# A minibinder on Campylobacter Cas6

The binder covers a surface of Campylobacter Cas6, an endoribonuclease that processes CRISPR precursor RNA, made of helices, loops and a little strand. Both the complexes and the binding outcomes described here are computed predictions, not measurements.

Target sequence: MINMRFCKISVLFKSKNKPPYFIGSQLRGALGYALKDVACIDKSKICQNCEFYNNCVYYRAFEEKNSYHKYRLDFELNKPYYDFNLYVFDDECEYVFDYISAIHKMLTEFGVGENREIINDFSIYVNDEKIYQNNHFYQLENYIDNINLNTFSKNIELILLTPLRIKKNNVFIRDMNIELLDIINSIQKRYSFIYNQTNFKINLEGKIVSKNLSYQELNRKSNRQNTKMQLGGLIGTIKIQDLNHQTYKLLKIGEYIGVGKQCVFGLGKIIIKEENE

The starting binder, a 94-residue helical protein, is the first working design: SEEMIREAGEIVARLEDYVRNPGRPIEELEELKERLKELSHKYKAEFYRVNNLKHAAKVLIEAAREGDRARMERIARQIREVYEELKEAYRRAL

Predicted starting complex, target first:
Amino acid sequence: MINMRFCKISVLFKSKNKPPYFIGSQLRGALGYALKDVACIDKSKICQNCEFYNNCVYYRAFEEKNSYHKYRLDFELNKPYYDFNLYVFDDECEYVFDYISAIHKMLTEFGVGENREIINDFSIYVNDEKIYQNNHFYQLENYIDNINLNTFSKNIELILLTPLRIKKNNVFIRDMNIELLDIINSIQKRYSFIYNQTNFKINLEGKIVSKNLSYQELNRKSNRQNTKMQLGGLIGTIKIQDLNHQTYKLLKIGEYIGVGKQCVFGLGKIIIKEENE
Amino acid sequence: SEEMIREAGEIVARLEDYVRNPGRPIEELEELKERLKELSHKYKAEFYRVNNLKHAAKVLIEAAREGDRARMERIARQIREVYEELKEAYRRAL
């Protein structure tokens, strides 16, 4: 079994401004500007023909044209705060301090939200251990963890906390026709990309026994291309019974890496609730 | 701290010297990269240009493995520029 390394960077602060219903667009946008500033070695700041592109966190995160990335945003919708997590996976964990530097600069120099509010009172944790507070960086001995697959339950409730955006036959699923295989295939594709693994055969076992889902649209406008980006997908709950170990483990991996498209904006957040018998 | 600037400066000078005198074992570059990694962990996100030096040293090692002398020279010049920016950032923090 391979080590599925990750770093969970947690950022806690209060804004004087009310957060929007969906904070993902603001956070990813601000992160991009800050990460480019902290990571860019080339004075031209043009990624085309940059000597460092193969070892550049900004290039991988924001310029490389991939369907998937080795990081994601993690938060809840419609909260009175901006608290969020940034997960980084696999060899991207080598760049965790570049991400932390970007977050620090985003808050203290660039500002967040529509009003570019400067935040000086915040804390940062890595895998639940404090690394920053009150203008002080703490010593951190162990900042890389591994995905925990030691649990199992045959029967679960799967909660879709942010829009689950999955393509099936080149069409995004907008209705209650989503199947367990659609979710599992999406997780496997993400897993294979993130951990540099080939696809493997899935002996899928499990039956959806109820769905309470709705489609939620989240709109984003791209100033760079002056186009509106769709960030919509399914939200709600799915009850699943008779899972085998392999299927459950994939769902568990999905809790860490997210499911579906646009996890870099915080979409595809799932939670497994194990049903007690 | 002044120790960070002194250590980083020594490492950058040794990286530049390697590029000027390429017949030496690539293990020397690996050692210098590991010293930058240690500095990066000690000064963390506070002086992120140390992370830049570490990452640039890794790219220099890649160029050295390919035997690409022109690329090594370009990278070494950019490493020097990053170090000068690190010194400026430290002066401003004083």

## Helix 3 beside the target's Lys105

Q: Would Y48L likely compromise the binder's hold on the target?

A: Yes, it is predicted to. Tyr48, in binder helix 3, lies against the target's Val38 and Ser101 and hydrogen-bonds to its Lys105. Leucine keeps only the Ser101 contact, probably because it lacks both the reach and the hydroxyl. Tyrosine stays.

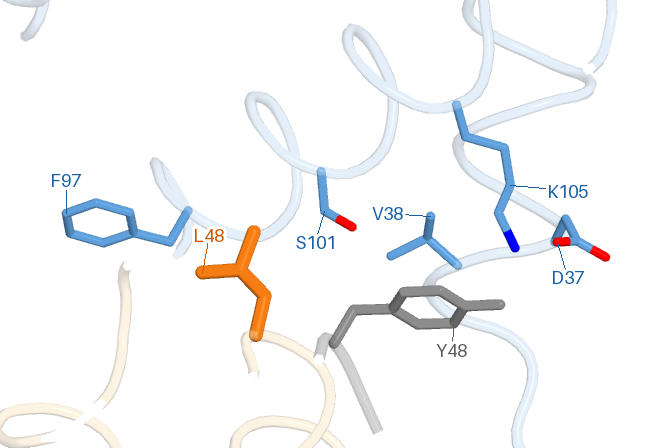
Y48L near target Val38, Ser101 and Lys105, with the old side chain gray, the new one orange and target residues blue. Only one of the repeated predictions is pictured each time, with dashes for its possible hydrogen bonds; only those that persist from model to model count as bonds in the text.

## Around the target's Glu51 and Phe52

Q: Does Q78A make this a weaker binder?

A: No, predicted binding is about unchanged. Gln78 in helix 4 rests on the target's Phe52, and alanine still reaches that ring, so the amide seems dispensable. The swap is not kept.

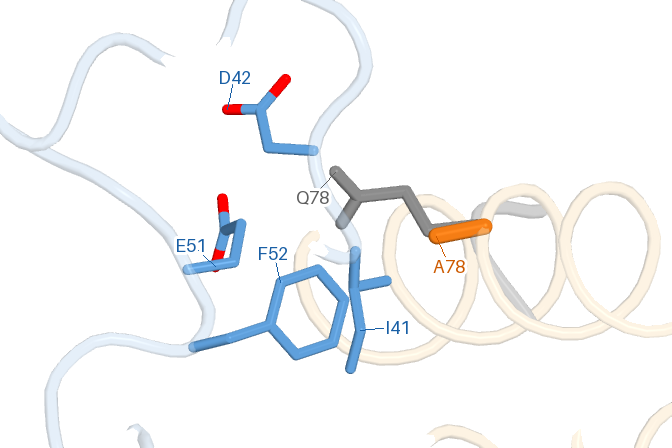
Q78A near target Ile41, Glu51 and Phe52.

Q: Would you expect V59L with Q78M to loosen the hold?

A: Yes, the modelled hold loosens. In helix 3, Leu59 touches the target's Phe52 and Asn55 as valine does, while Met78 keeps Phe52 and adds target Ile41. However, binder Arg71 loses its salt bridge to target Glu51. Extra bulk may disturb the fit, though neither swap can be blamed alone. Both are dropped.

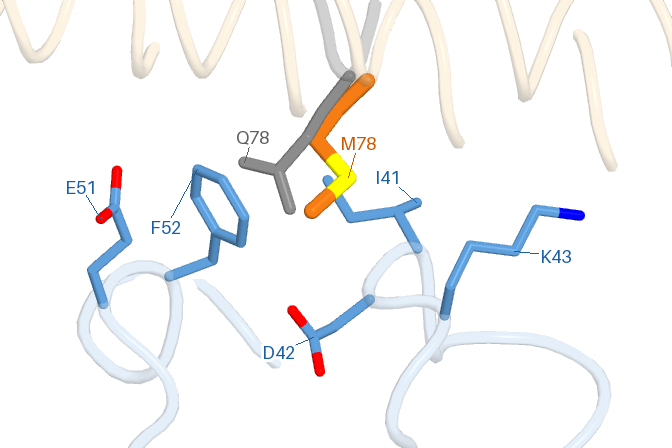
Q78M near target Ile41, Glu51 and Phe52.

## The flanks of the interface

Q: Is H41V with R71N likely to compromise the hold?

A: Yes, the predicted loss is large. His41 in helix 2 hydrogen-bonds to the target's Tyr143, which valine only grazes. Arg71 in helix 4 binds target Glu51 through a salt bridge and a backbone hydrogen bond, whereas the shorter, neutral asparagine scarcely reaches it. Either loss could be responsible, and both swaps are discarded.

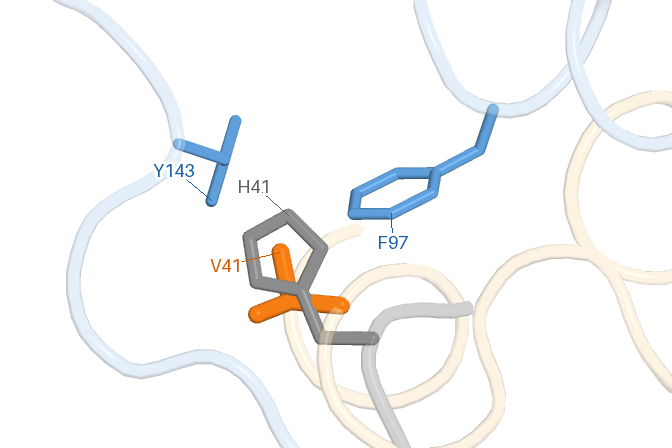
H41V near target Phe97 and Tyr143.

Q: Does E81H weaken binding?

A: No, computed binding stays much the same. Histidine lies against the target's Lys43 just as Glu81 does from helix 4, suggesting that the negative charge adds little. The working design is unchanged.

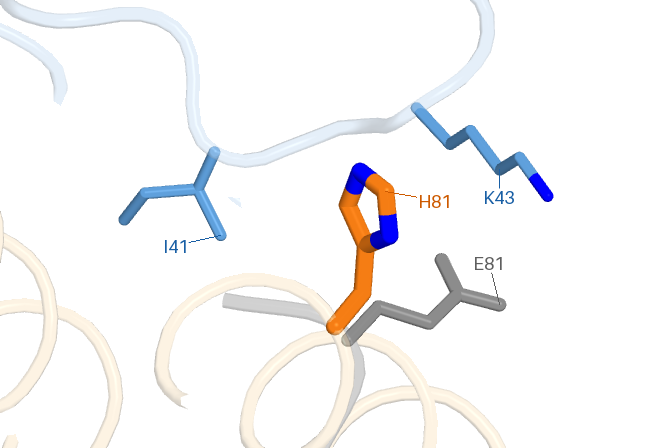
E81H near target Ile41 and Lys43.

Q: Would you expect A45D to loosen the binder's grip?

A: Yes, a looser grip is predicted. Ala45 in helix 2 sits on the target's Phe137, and its backbone hydrogen-bonds to target Ser101. Aspartate keeps only the ring contact. A carboxylate is probably costly to shield from water beside this nonpolar ring, so alanine remains.

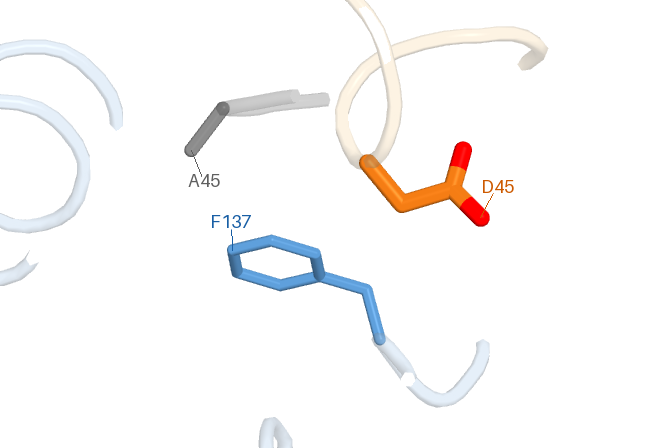
A45D near target Phe137, with the old binder laid onto the new pose.

Q: Would E81A likely compromise the hold?

A: Unlikely; the predicted hold is about the same. Alanine gives up the contact with target Lys43 and makes no lasting replacement. Together with the histidine variant, this suggests that position 81 carries little. Glutamate stays.

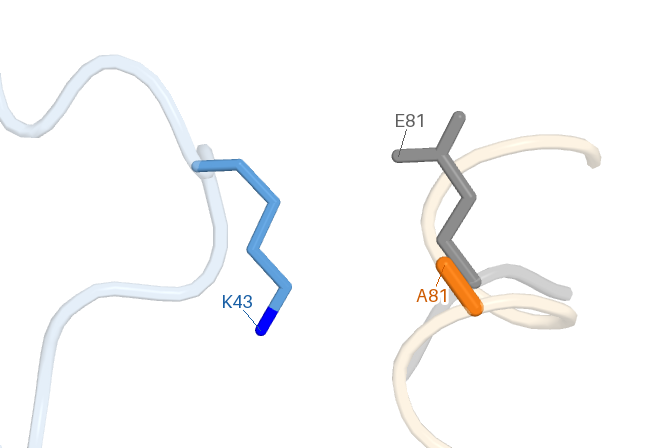
E81A near target Lys43.

## The middle of helix 3

Q: Does N52F make the design a weaker binder?

A: Yes, far weaker in the prediction. Binder Asn52 hydrogen-bonds to the backbone of the target's Val38 and touches its Ile41. Phenylalanine contacts target Ile41 and Phe52 but cannot form that bond. The site appears to need a compact polar group more than added nonpolar surface, and asparagine is retained.

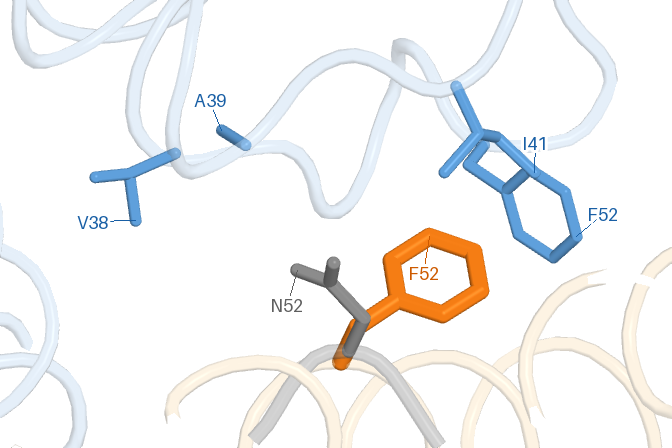
N52F near target Val38, Ala39, Ile41 and Phe52.

Q: Would you expect H55R to loosen the hold?

A: No, it is predicted to tighten it. Binder His55 lies against the target's Tyr95 and hydrogen-bonds to its Asp98. Arginine instead touches target Ile41 and bonds to the backbone of target Ala39 and Phe52. Its long side chain and hydrogen-bond donors plausibly suit those carbonyls. H55R enters the working design.

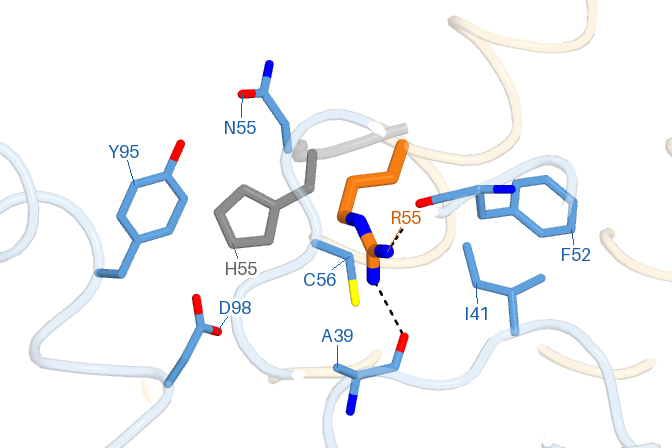
H55R near target Ala39, Ile41, Phe52, Tyr95 and Asp98.

## The contacts from helices 2 and 4

Q: Is K44V likely to compromise the hold?

A: Yes, the computed hold is weaker. Lys44 in helix 2 rests on the target's Phe97. Valine does too, and its backbone bonds to target Ser101, but neighboring Ala45 loses its own Ser101 bond and its contact with target Ile100. A branched side chain may fit awkwardly here. The swap is set aside.

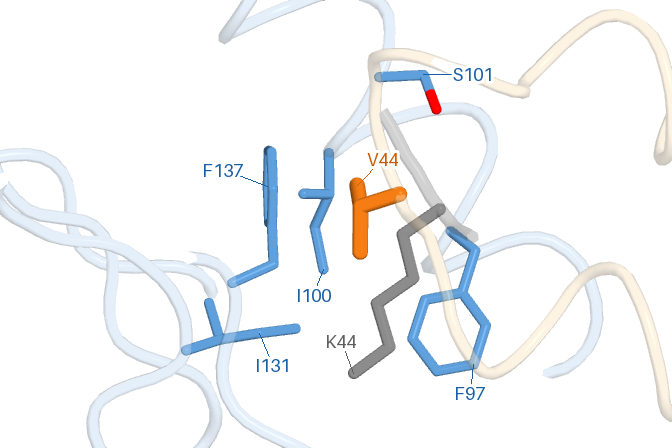
K44V near target Phe97, Ile100 and Ser101, with the old binder laid onto the new pose.

Q: Does I75R with V82M weaken binding?

A: Yes, predicted binding is weaker. In helix 4, Ile75 only brushes the target's Glu51, while Arg75 forms a salt bridge with it and touches target Phe52. Met82, like valine, hardly meets target Ile41. Meanwhile, binder Arg74 loses its bridge to Glu51, and Tyr48 its bond to target Lys105. The new bridge may merely displace an old one, but the swaps' effects cannot be separated. Neither is kept.

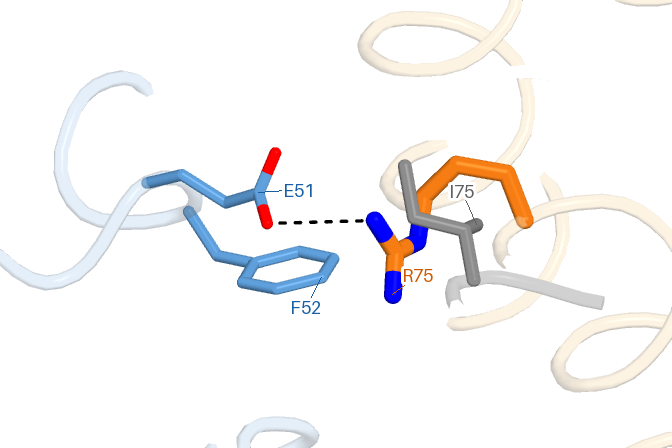
I75R near target Glu51 and Phe52.

Q: Would you expect K44G to loosen the grip?

A: No, the modelled grip tightens. Glycine gives up lysine's packing and only skims the target's Phe97 and Ser101. Binder His41 now settles against target Phe97 and Tyr143, and Asn51 against target Asp98. Ala45 loses its Ser101 bond, as it does with valine, so that loss alone cannot explain either result. Removing the side chain may let nearby residues seat better. K44G joins H55R in the working design.

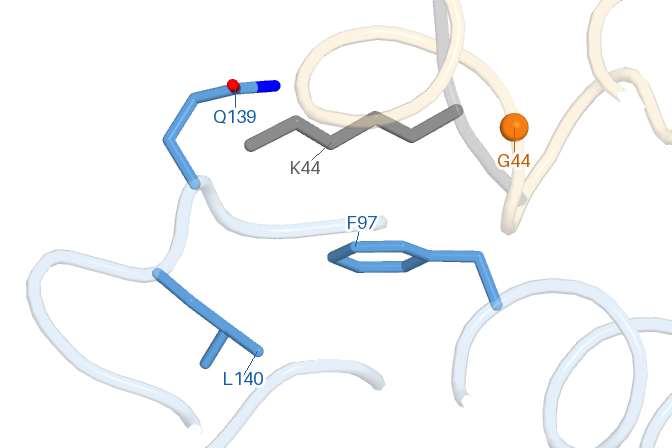
K44G near target Phe97, Gln139 and Leu140.

## Facing the target's Asn55, Asp98 and Lys43

Q: Would R55N with K58P likely compromise the hold?

A: Unlikely; the hold is predicted to tighten. In the current model, binder Arg55 contacts the target's Ala39 and Tyr95 and forms a salt bridge with its Asp98. Asparagine leaves Ala39, keeps Tyr95, hydrogen-bonds to Asp98 and bonds through its backbone to the target's Asn55. Lys58, also in helix 3, rests on that target asparagine, which proline scarcely touches.

Binder His41, Arg49 and Asn51 gain hydrogen bonds to target Gln139, Cys40 and Phe97, respectively. Proline can bend a helix and might help reseat this one, but neither swap earns the credit alone. Both are carried forward.

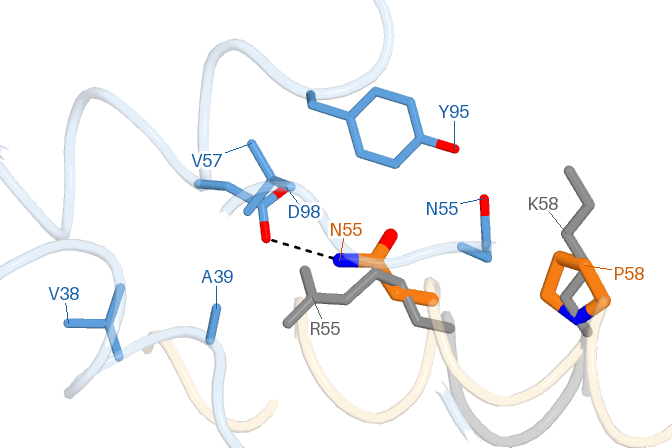
R55N and K58P near target Ala39, Asn55, Tyr95 and Asp98.

Q: Does E85F make this a weaker binder?

A: No, predicted binding is essentially unchanged. Glu85 in helix 4 forms a salt bridge with the target's Lys43, whereas phenylalanine finds no stable partner. Binder Glu81 takes over the bridge, which may cover the loss. The swap is not adopted.

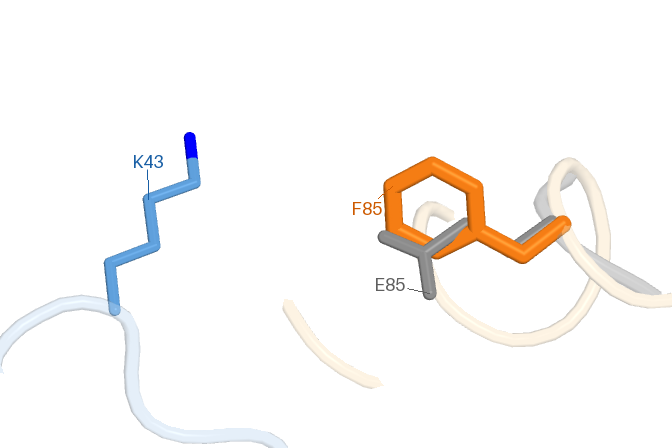
E85F near target Lys43.

## What this surface wants

The best design differs from the start by K44G, H55N and K58P, and is predicted to bind far better: SEEMIREAGEIVARLEDYVRNPGRPIEELEELKERLKELSHKYGAEFYRVNNLKNAAPVLIEAAREGDRARMERIARQIREVYEELKEAYRRAL

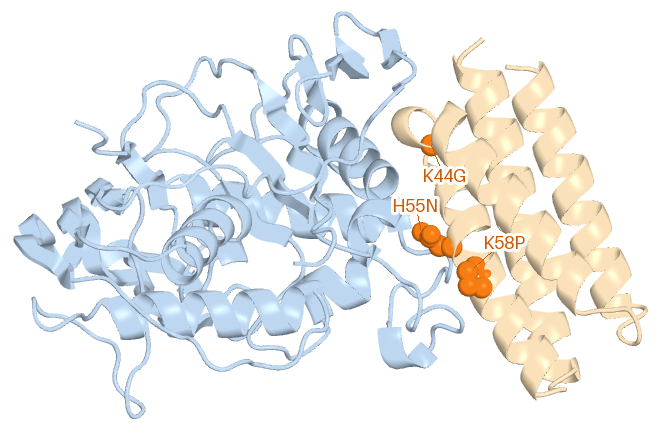
The whole final complex, with the target pale blue, the binder pale orange and side chains that differ from the start as orange spheres.

The predictions favor polar anchors along binder helix 3: Tyr48 reaching target Lys105, a compact Asn52 bonding to the target's Val38 backbone, and a hydrogen-bond donor at position 55. There, arginine improves on histidine, and asparagine paired with Pro58 does better still.

In helix 2, they favor glycine at 44 and a small, uncharged Ala45 against target Phe137. His41 beside target Tyr143 and Arg71 opposite target Glu51 look worth keeping, although they are only tested together. Binder positions 78, 81 and 85 tolerate the single swaps tried.

The models argue against leucine at 48, a bulky ring at 52, valine at 44 and aspartate at 45, and against the pairs V59L with Q78M and I75R with V82M.